The starting design was a nanobody against Hcp, the tube protein of a type VI secretion system from Acidobacteriota. It sat across a patch of strands and loops, using all three CDRs and some framework. Every structure and binding effect described here was computed, and none was measured.

The target sequence, possibly one domain of the protein: MAKPSVTTVTIDGNKFNAFAVNVALSTVSEVAGMPMMGSLSCNIQVSVDMHDNTNMPFSTLKTLFDLANVVTREKIKDIKVEFWQDDSQQDALCTYAFKGWISHWNTGSGDGANHTLTMSLQPTLDTKNYVDLRMSN

The starting nanobody: EVQLVESGGGLVQAGGSLRLSCAASGSISSLYRIGWYRQAPGKQRVVVASIYSSGSTYYSNSVKGRFTISRDNAKNTVYLQMNSLKPEDTAVYYCWLRAYGGAEYWGQGTQVTVSS

Modelled complex:
């Protein structure tokens, strides 16, 4: 059985490893049981152990915070999320790539001094105002 | 499902030693971080020591040099060797595990009491 691994996230060339990433896509149904046009939403949640300096060096953390602390169009960056086949991190099981931005940034300590960073990543819309997210391997 | 069972707590005189064990069962192949928290009466639960799947370790400043965390992957067991114990180390010690994917598991706790 392949050993589980971190998930690698790259935002504007800034690469780090998260212990959890969840990617969820949703649509809303219309009354007739058909999908509502334009209702595709994407929720990408990334969780990082801030004490894990190997997987999230402080310099990377600071750069990502500066990206999250910007309210202009310059906030939109190239983002890649790589789920690995095993802990060798040689072959991706699944890769999500998109243009997007850090839409939520939360740091909190649970029970003591440990800090967990959670962030949300929001893909931008395509030319038809649909969420533009691509998956490959 | 992961189940954590602590053992090795007890009463010890100041300056003494104890070794805590945490046996993990279930689907532990997803282990990201495992370790120990402690909670003294009337205080918040705080981290003591942990070990990452990479083998890297973390120790709180209050226990550095006195406590050593280790694991035996063959037995799925994590140990906390506690030396030079002080009355301030008196607390309930909890084993804790965070899995890849974010799930967290806690043991029931084991009491450590250090008499002066």
């Amino acid at each position: 059985m392949a050993k589980p691994s971190v998930t690698t996230v790259t935002i504007d060339g800034n690469k780090f490893n998260a212990f959890a990433v969840n990617v969820a896509l949703s649509t809303v149904s219309e009354v007739a049981g058909m999908p509502m046009m334009g209702s595709l939403s994407c929720n990408i949640q990334v969780s990082v152990d801030m004490h894990d300096n190997t997987n999230m060096p402080f310099s990377t953390l600071k750069t990502l915070f500066d990206l999250a602390n910007v309210v202009t169009r310059e906030k939109i960056k190239d983002i890649k999320v790589e789920f690995w086949q095993d802990d060798s991190q040689q072959d991706a099981l699944c890769t999500y790539a998109f243009k997007g931005w850090i839409s939520h940034w939360n740091t909190g300590s649970g029970d003591g001094a440990n800090h967990t960073l959670t962030m949300s990543l929001q893909p931008t819309l395509d030319t038809k105002n649909y969420v533009d997210l691509r998956m490959s391997n | 499902e992961v189940q954590l069972v602590e053992s090795g707590g007890g009463l010890v005189q100041a300056g003494g030693s104890l070794r805590l064990s945490c046996a993990a069962s279930g689907s532990i192949s997803s282990l990201y971080r495992i370790g120990w928290y402690r909670q003294a009466p009337g205080k918040q639960r705080v981290v003591v020591a942990s070990i990452y799947s990479s083998g890297s370790t973390y120790y709180s400043n209050s226990v550095k040099g006195r406590f050593t965390i280790s694991r035996d992957n063959a037995k799925n067991t994590v140990y906390l060797q506690m030396n030079s114990l002080k009355p301030e180390d008196t607390a309930v010690y909890y084993c804790w595990l965070r899995a890849y994917g974010g799930a967290e598991y806690w043991g029931q706790g084991t009491q450590v009491t250090v008499s002066s």

Numbering runs sequentially along each chain. In CDR1, Y32 lay against the target's F19 and D49 and hydrogen-bonded to D52, while R33 formed a salt bridge with D49. Both R33 and framework Y37 hydrogen-bonded to the target's N114. In CDR2, Y52 rested on D49 and D52 and hydrogen-bonded to D49. In CDR3, R98 leaned on F19, G101 paired backbone to backbone with it, and Y100 covered the target's P4, S5 and V6.

Each mutant was made from, and compared with, the best design so far, called the parent.

The first mutant, Y32H with Y58N and Y100R, was a far poorer predicted binder. It could not be placed on the target with confidence. Three tyrosines had gone at once, two of them with substantial contacts, so no single edit could be blamed.

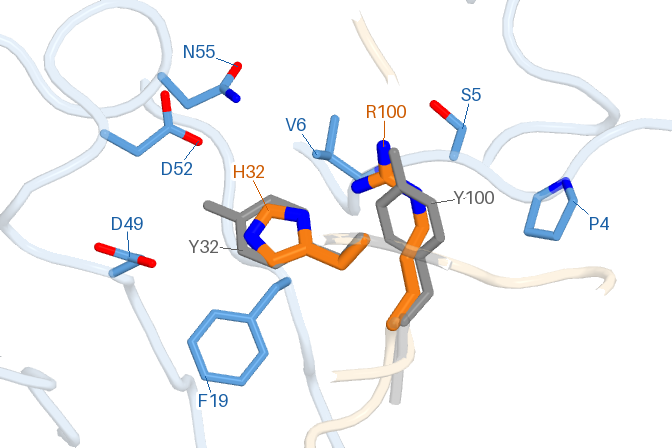
Y32H and Y100R laid onto the parent's pose near the target's V6, F19, D49 and D52, with old side chains gray, new ones orange and target residues blue. Only one of the repeated predictions is pictured each time, with dashes for its possible hydrogen bonds; a bond that most other predictions lack is treated as absent in the text.

R33K with Y100I outperformed the parent in silico and replaced it. Lysine kept the salt bridge to the target's D49 but lost the hydrogen bond to N114. Isoleucine still covered P4 and S5, giving up V6 to the binder's Y32, and S56 in CDR2 gained a hydrogen bond to the target's T54. A compact hydrophobic side chain may suit this N-terminal stretch better than a ring.

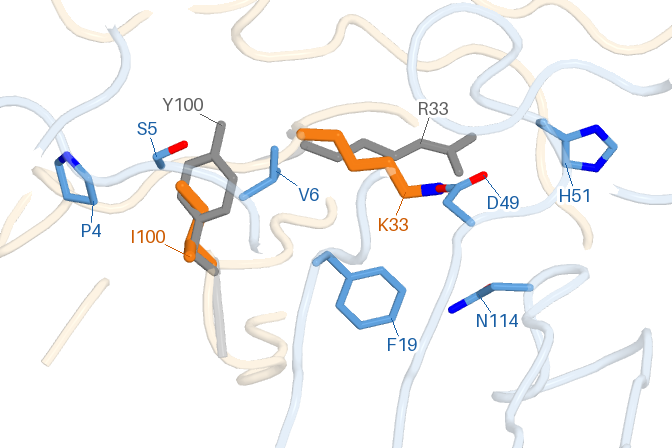
Y100I and R33K with the target's P4, S5, V6, D49 and N114.

Y52L alone was computed to be strongly unfavorable. No reliable pose emerged. Leucine has neither the flat ring that lay on the target's D49 and D52 nor the hydroxyl that bonded to D49, and either loss could have mattered.

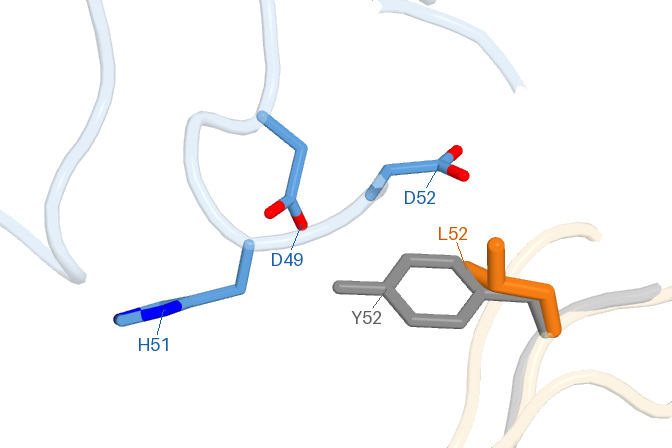
Y52L laid onto the parent's pose beside the target's D49, H51 and D52.

Combining S30T, S56A and Y58N left predicted binding about level, so the parent stayed. Threonine in CDR1 sat more fully against the target's P4, alanine dropped the bond to T54, and asparagine traded ring packing on H51 for a hydrogen bond to its backbone. These contacts were either minor or offset one another.

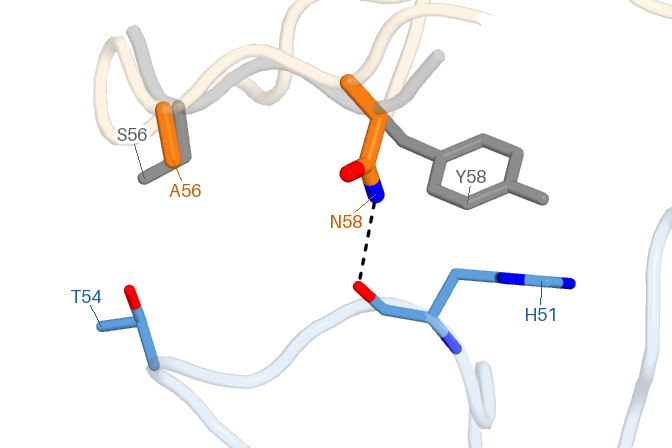
Y58N and S56A with the target's H51 and T54.

The reversion K33R gave a better predicted binder, which became the parent. Arginine kept the salt bridge, added packing against the target's D49 and restored the hydrogen bond to N114. Its broad guanidinium group can apparently serve two partners where lysine served one. This design differed from the start only by Y100I, so that edit was itself a computed gain.

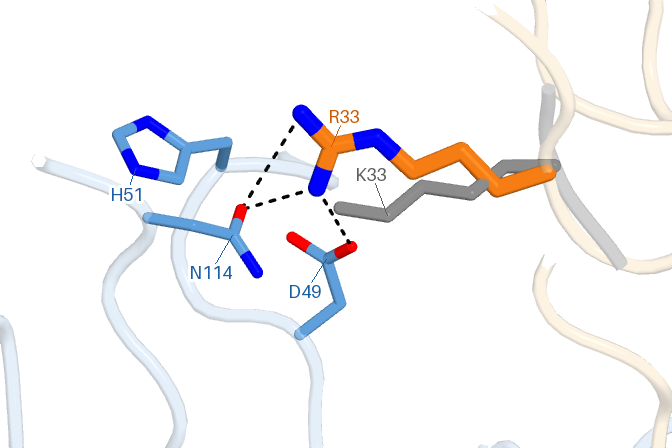
K33R with the target's D49, H51 and N114.

A mutant carrying Y52F, R98K and I100Y underperformed badly in silico. Phenylalanine lay on the target's D49, H51 and D52 but could not hydrogen-bond to D49. Lysine stayed on F19 and added a salt bridge to D49, Y100 took V6 back from the binder's Y32, and R33 gained a bond to H51. The new contacts evidently did not compensate, with the missing hydroxyl and the return of Y100 both plausible costs.

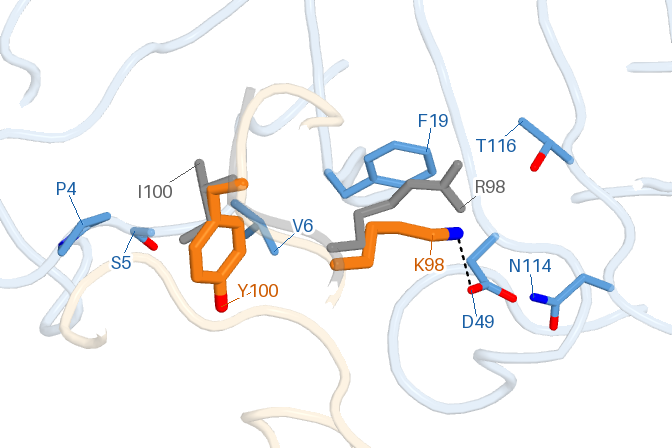
I100Y and R98K with the target's P4, S5, V6, F19 and D49.

A99Q and E104Q, both in CDR3, made no real difference to predicted binding and were dropped. Position 99 lost a faint touch on the target's F19, Q104 found the backbone of G112, and the binder's W96 settled against N114. An extra hydrogen bond at the rim may be worth little when water could supply it equally well.

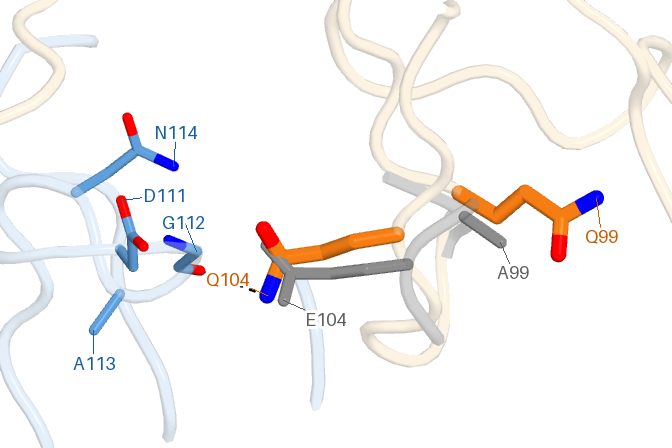
E104Q and A99Q with the target's D111, G112, A113 and N114.

Together, I28T, S29R and W96A were computed to be favorable, and all three were carried forward. T28 made no lasting contact, while R29 reached the target's M1 where serine had only brushed P4. W96 had grazed N114, and with alanine there, R33 packed against N114, Y37 met A113 and framework R45 hydrogen-bonded to the backbone of D111. Removing the bulky ring may have let this target loop nestle closer, though W96A was never tested alone.

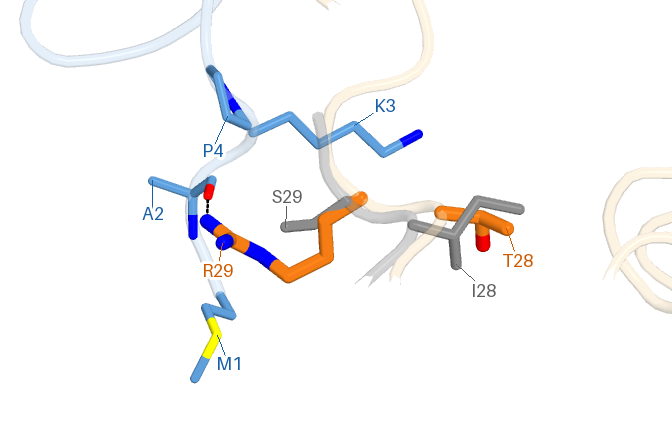
S29R and I28T with the target's M1, A2, K3 and P4.

S56G was neutral in silico and was not kept. The hydrogen bond to the target's T54 faded to a light touch, while the binder's I100 picked up V6. As with the earlier alanine, the serine's bond looked dispensable.

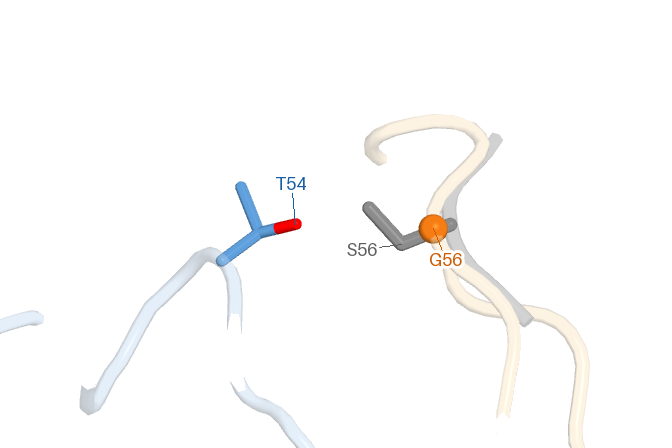
S56G beside the target's T54.

Y52F, G101Y and G102H produced a much poorer predicted binder. The complex had no dependable pose. In this parent, the Y52 hydroxyl could bond to both D49 and N114 on the target, which phenylalanine cannot do. Two rings also replaced glycines beside the target's F19 and A20, possibly crowding that strand.

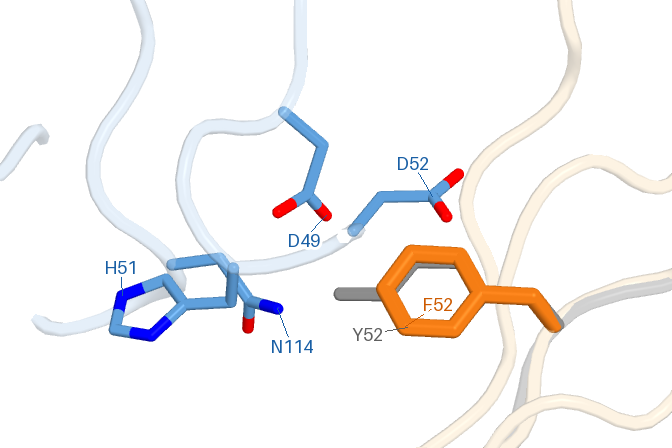
Y52F laid onto the parent's pose among the target's D49, H51, D52 and N114.

R29S with R33D was also computed to be highly unfavorable. Again, no placement could be trusted. Earlier designs had docked with S29, so suspicion fell on the aspartate, which replaced a salt bridge with a negative charge facing the target's D49.

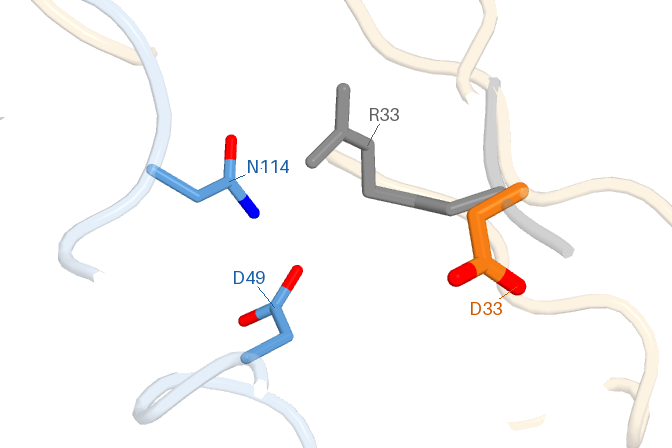
R33D laid onto the parent's pose near the target's D49 and N114.

Pairing R29V with Y32E fell far short of the parent in silico. Its position on the target was unresolved. Valine may not have reached M1, but glutamate was the likelier problem: it removed a ring from the target's V6 and F19 and brought another acid toward D49 and D52.

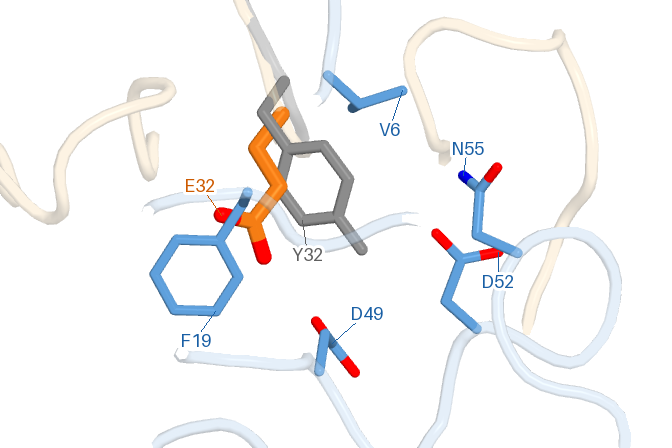
Y32E laid onto the parent's pose near the target's V6, F19, D49 and D52.

The CDR3 mutant R98N with G101L was a poorer predicted binder. Leucine preserved the backbone bond to the target's F19, but asparagine no longer held contact with that residue, and framework W106 came away from A113. Losing arginine's long reach over the ring is a plausible cause, although leucine could have contributed.

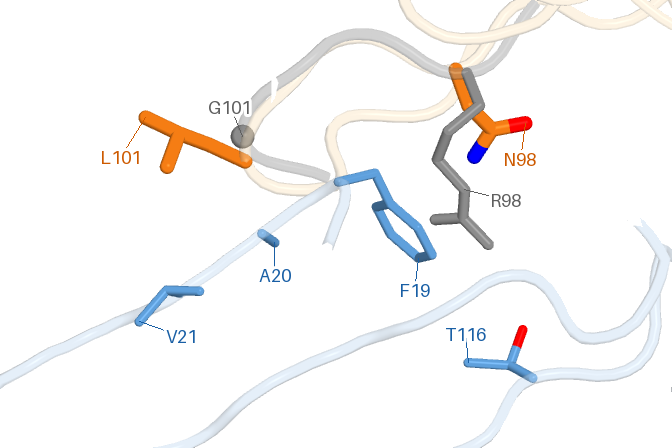
G101L and R98N with the target's F19, A20, V21 and T116.

In CDR2, S50V with S56G underperformed by a wide margin in silico. S50 had hydrogen-bonded to the target's N114, which valine only skimmed. The bond to T54 and the W106 contact with A113 went too. Since S56G alone had been neutral on this parent, the result pointed to S50V, probably because a branched, nonpolar group suits the asparagine poorly.

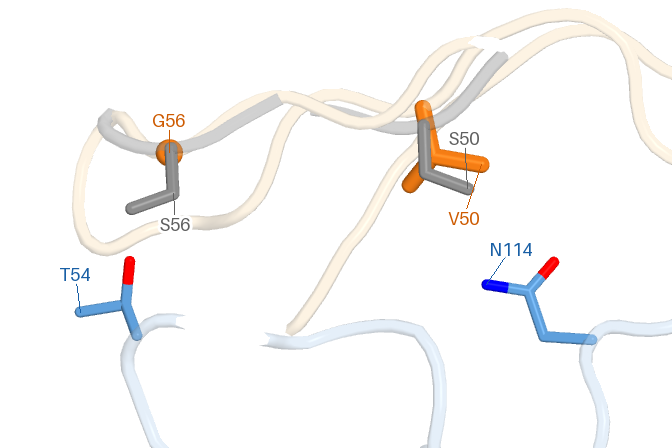
S50V and S56G with the target's T54 and N114.

For Y52Q with G101M, the computed effect was severely unfavorable. No convincing complex formed. Glutamine can hydrogen-bond but lacks the ring that spanned the target's D49, H51 and D52. The methionine beside F19 may have added to the damage.

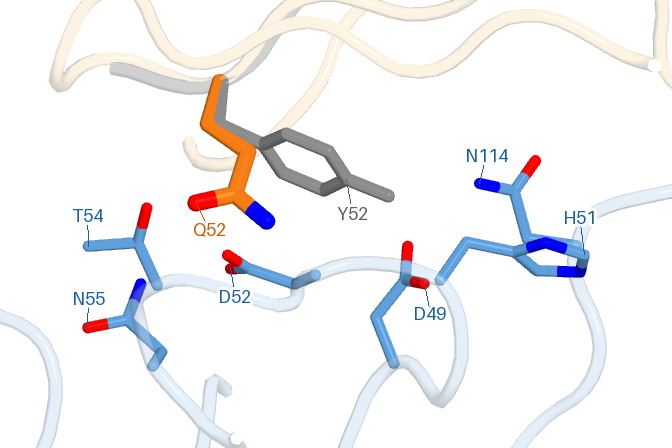
Y52Q laid onto the parent's pose near the target's D49, H51, D52 and N114.

S30N, Y58D and I100V roughly matched the parent in silico and were set aside. Asparagine rested on the target's P4, while the shorter valine left P4 and kept S5, so one may have covered for the other. Aspartate exchanged packing on H51 for a hydrogen bond to it.

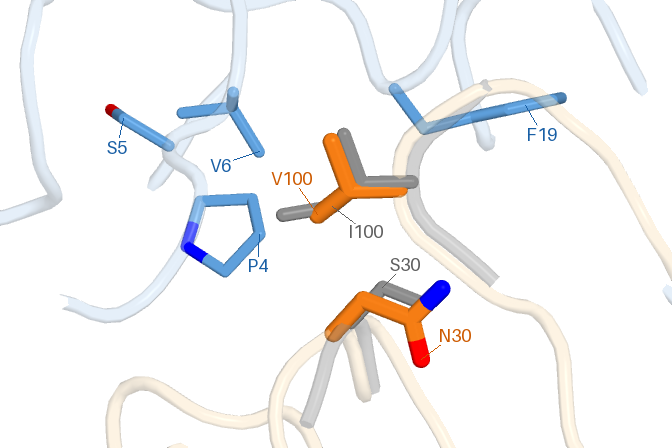
I100V and S30N with the target's P4, S5, V6 and F19.

R29Q left predicted binding essentially unchanged. Glutamine only brushed the target's M1, K3 and P4, and the binder's I100 gained V6. Arginine's hold on M1 thus seemed inessential, hinting that the earlier gain from I28T, S29R and W96A did not depend on it.

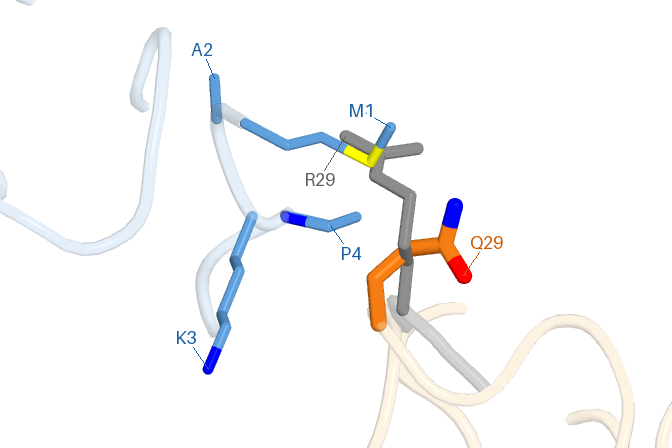
R29Q with the target's M1, A2, K3 and P4.

The best design therefore carried I28T, S29R, W96A and Y100I. It was a far better predicted binder than the start, with a confidently modelled interface.

Its sequence: EVQLVESGGGLVQAGGSLRLSCAASGSTRSLYRIGWYRQAPGKQRVVVASIYSSGSTYYSNSVKGRFTISRDNAKNTVYLQMNSLKPEDTAVYYCALRAIGGAEYWGQGTQVTVSS

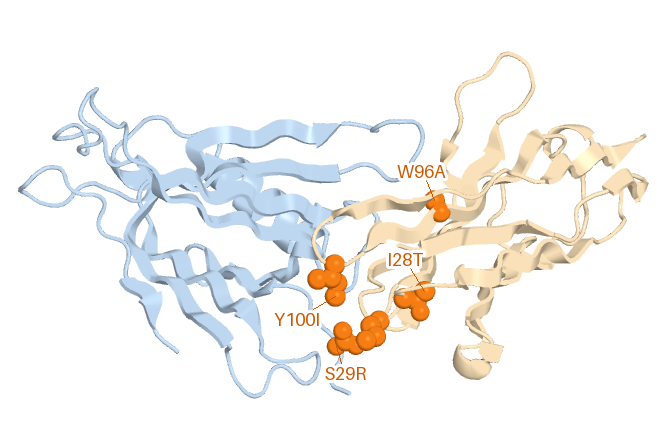
The final complex, with the target pale blue, the binder pale orange and side chains that differ from the start as orange spheres.

For this target, the predictions favor a binder built around the acidic D49 and D52 and the nearby N114. That means arginine at binder position 33, ahead of lysine, tyrosine at 52 for both ring and hydroxyl, and a small hydrogen-bonding serine at 50. They also favor keeping Y32 and the long R98 against the target's F19, with glycine at 101, although these were only changed alongside other edits.

A compact hydrophobic residue at 100 suits the target's P4 and S5, and a small one at 96 may help the framework's Y37 and R45 meet the loop from D111 to N114. Binder positions 29, 30, 56, 58, 99 and 104 appear more forgiving. The predictions argue against acids at 32 or 33, valine at 50, and giving up the tyrosine at 52.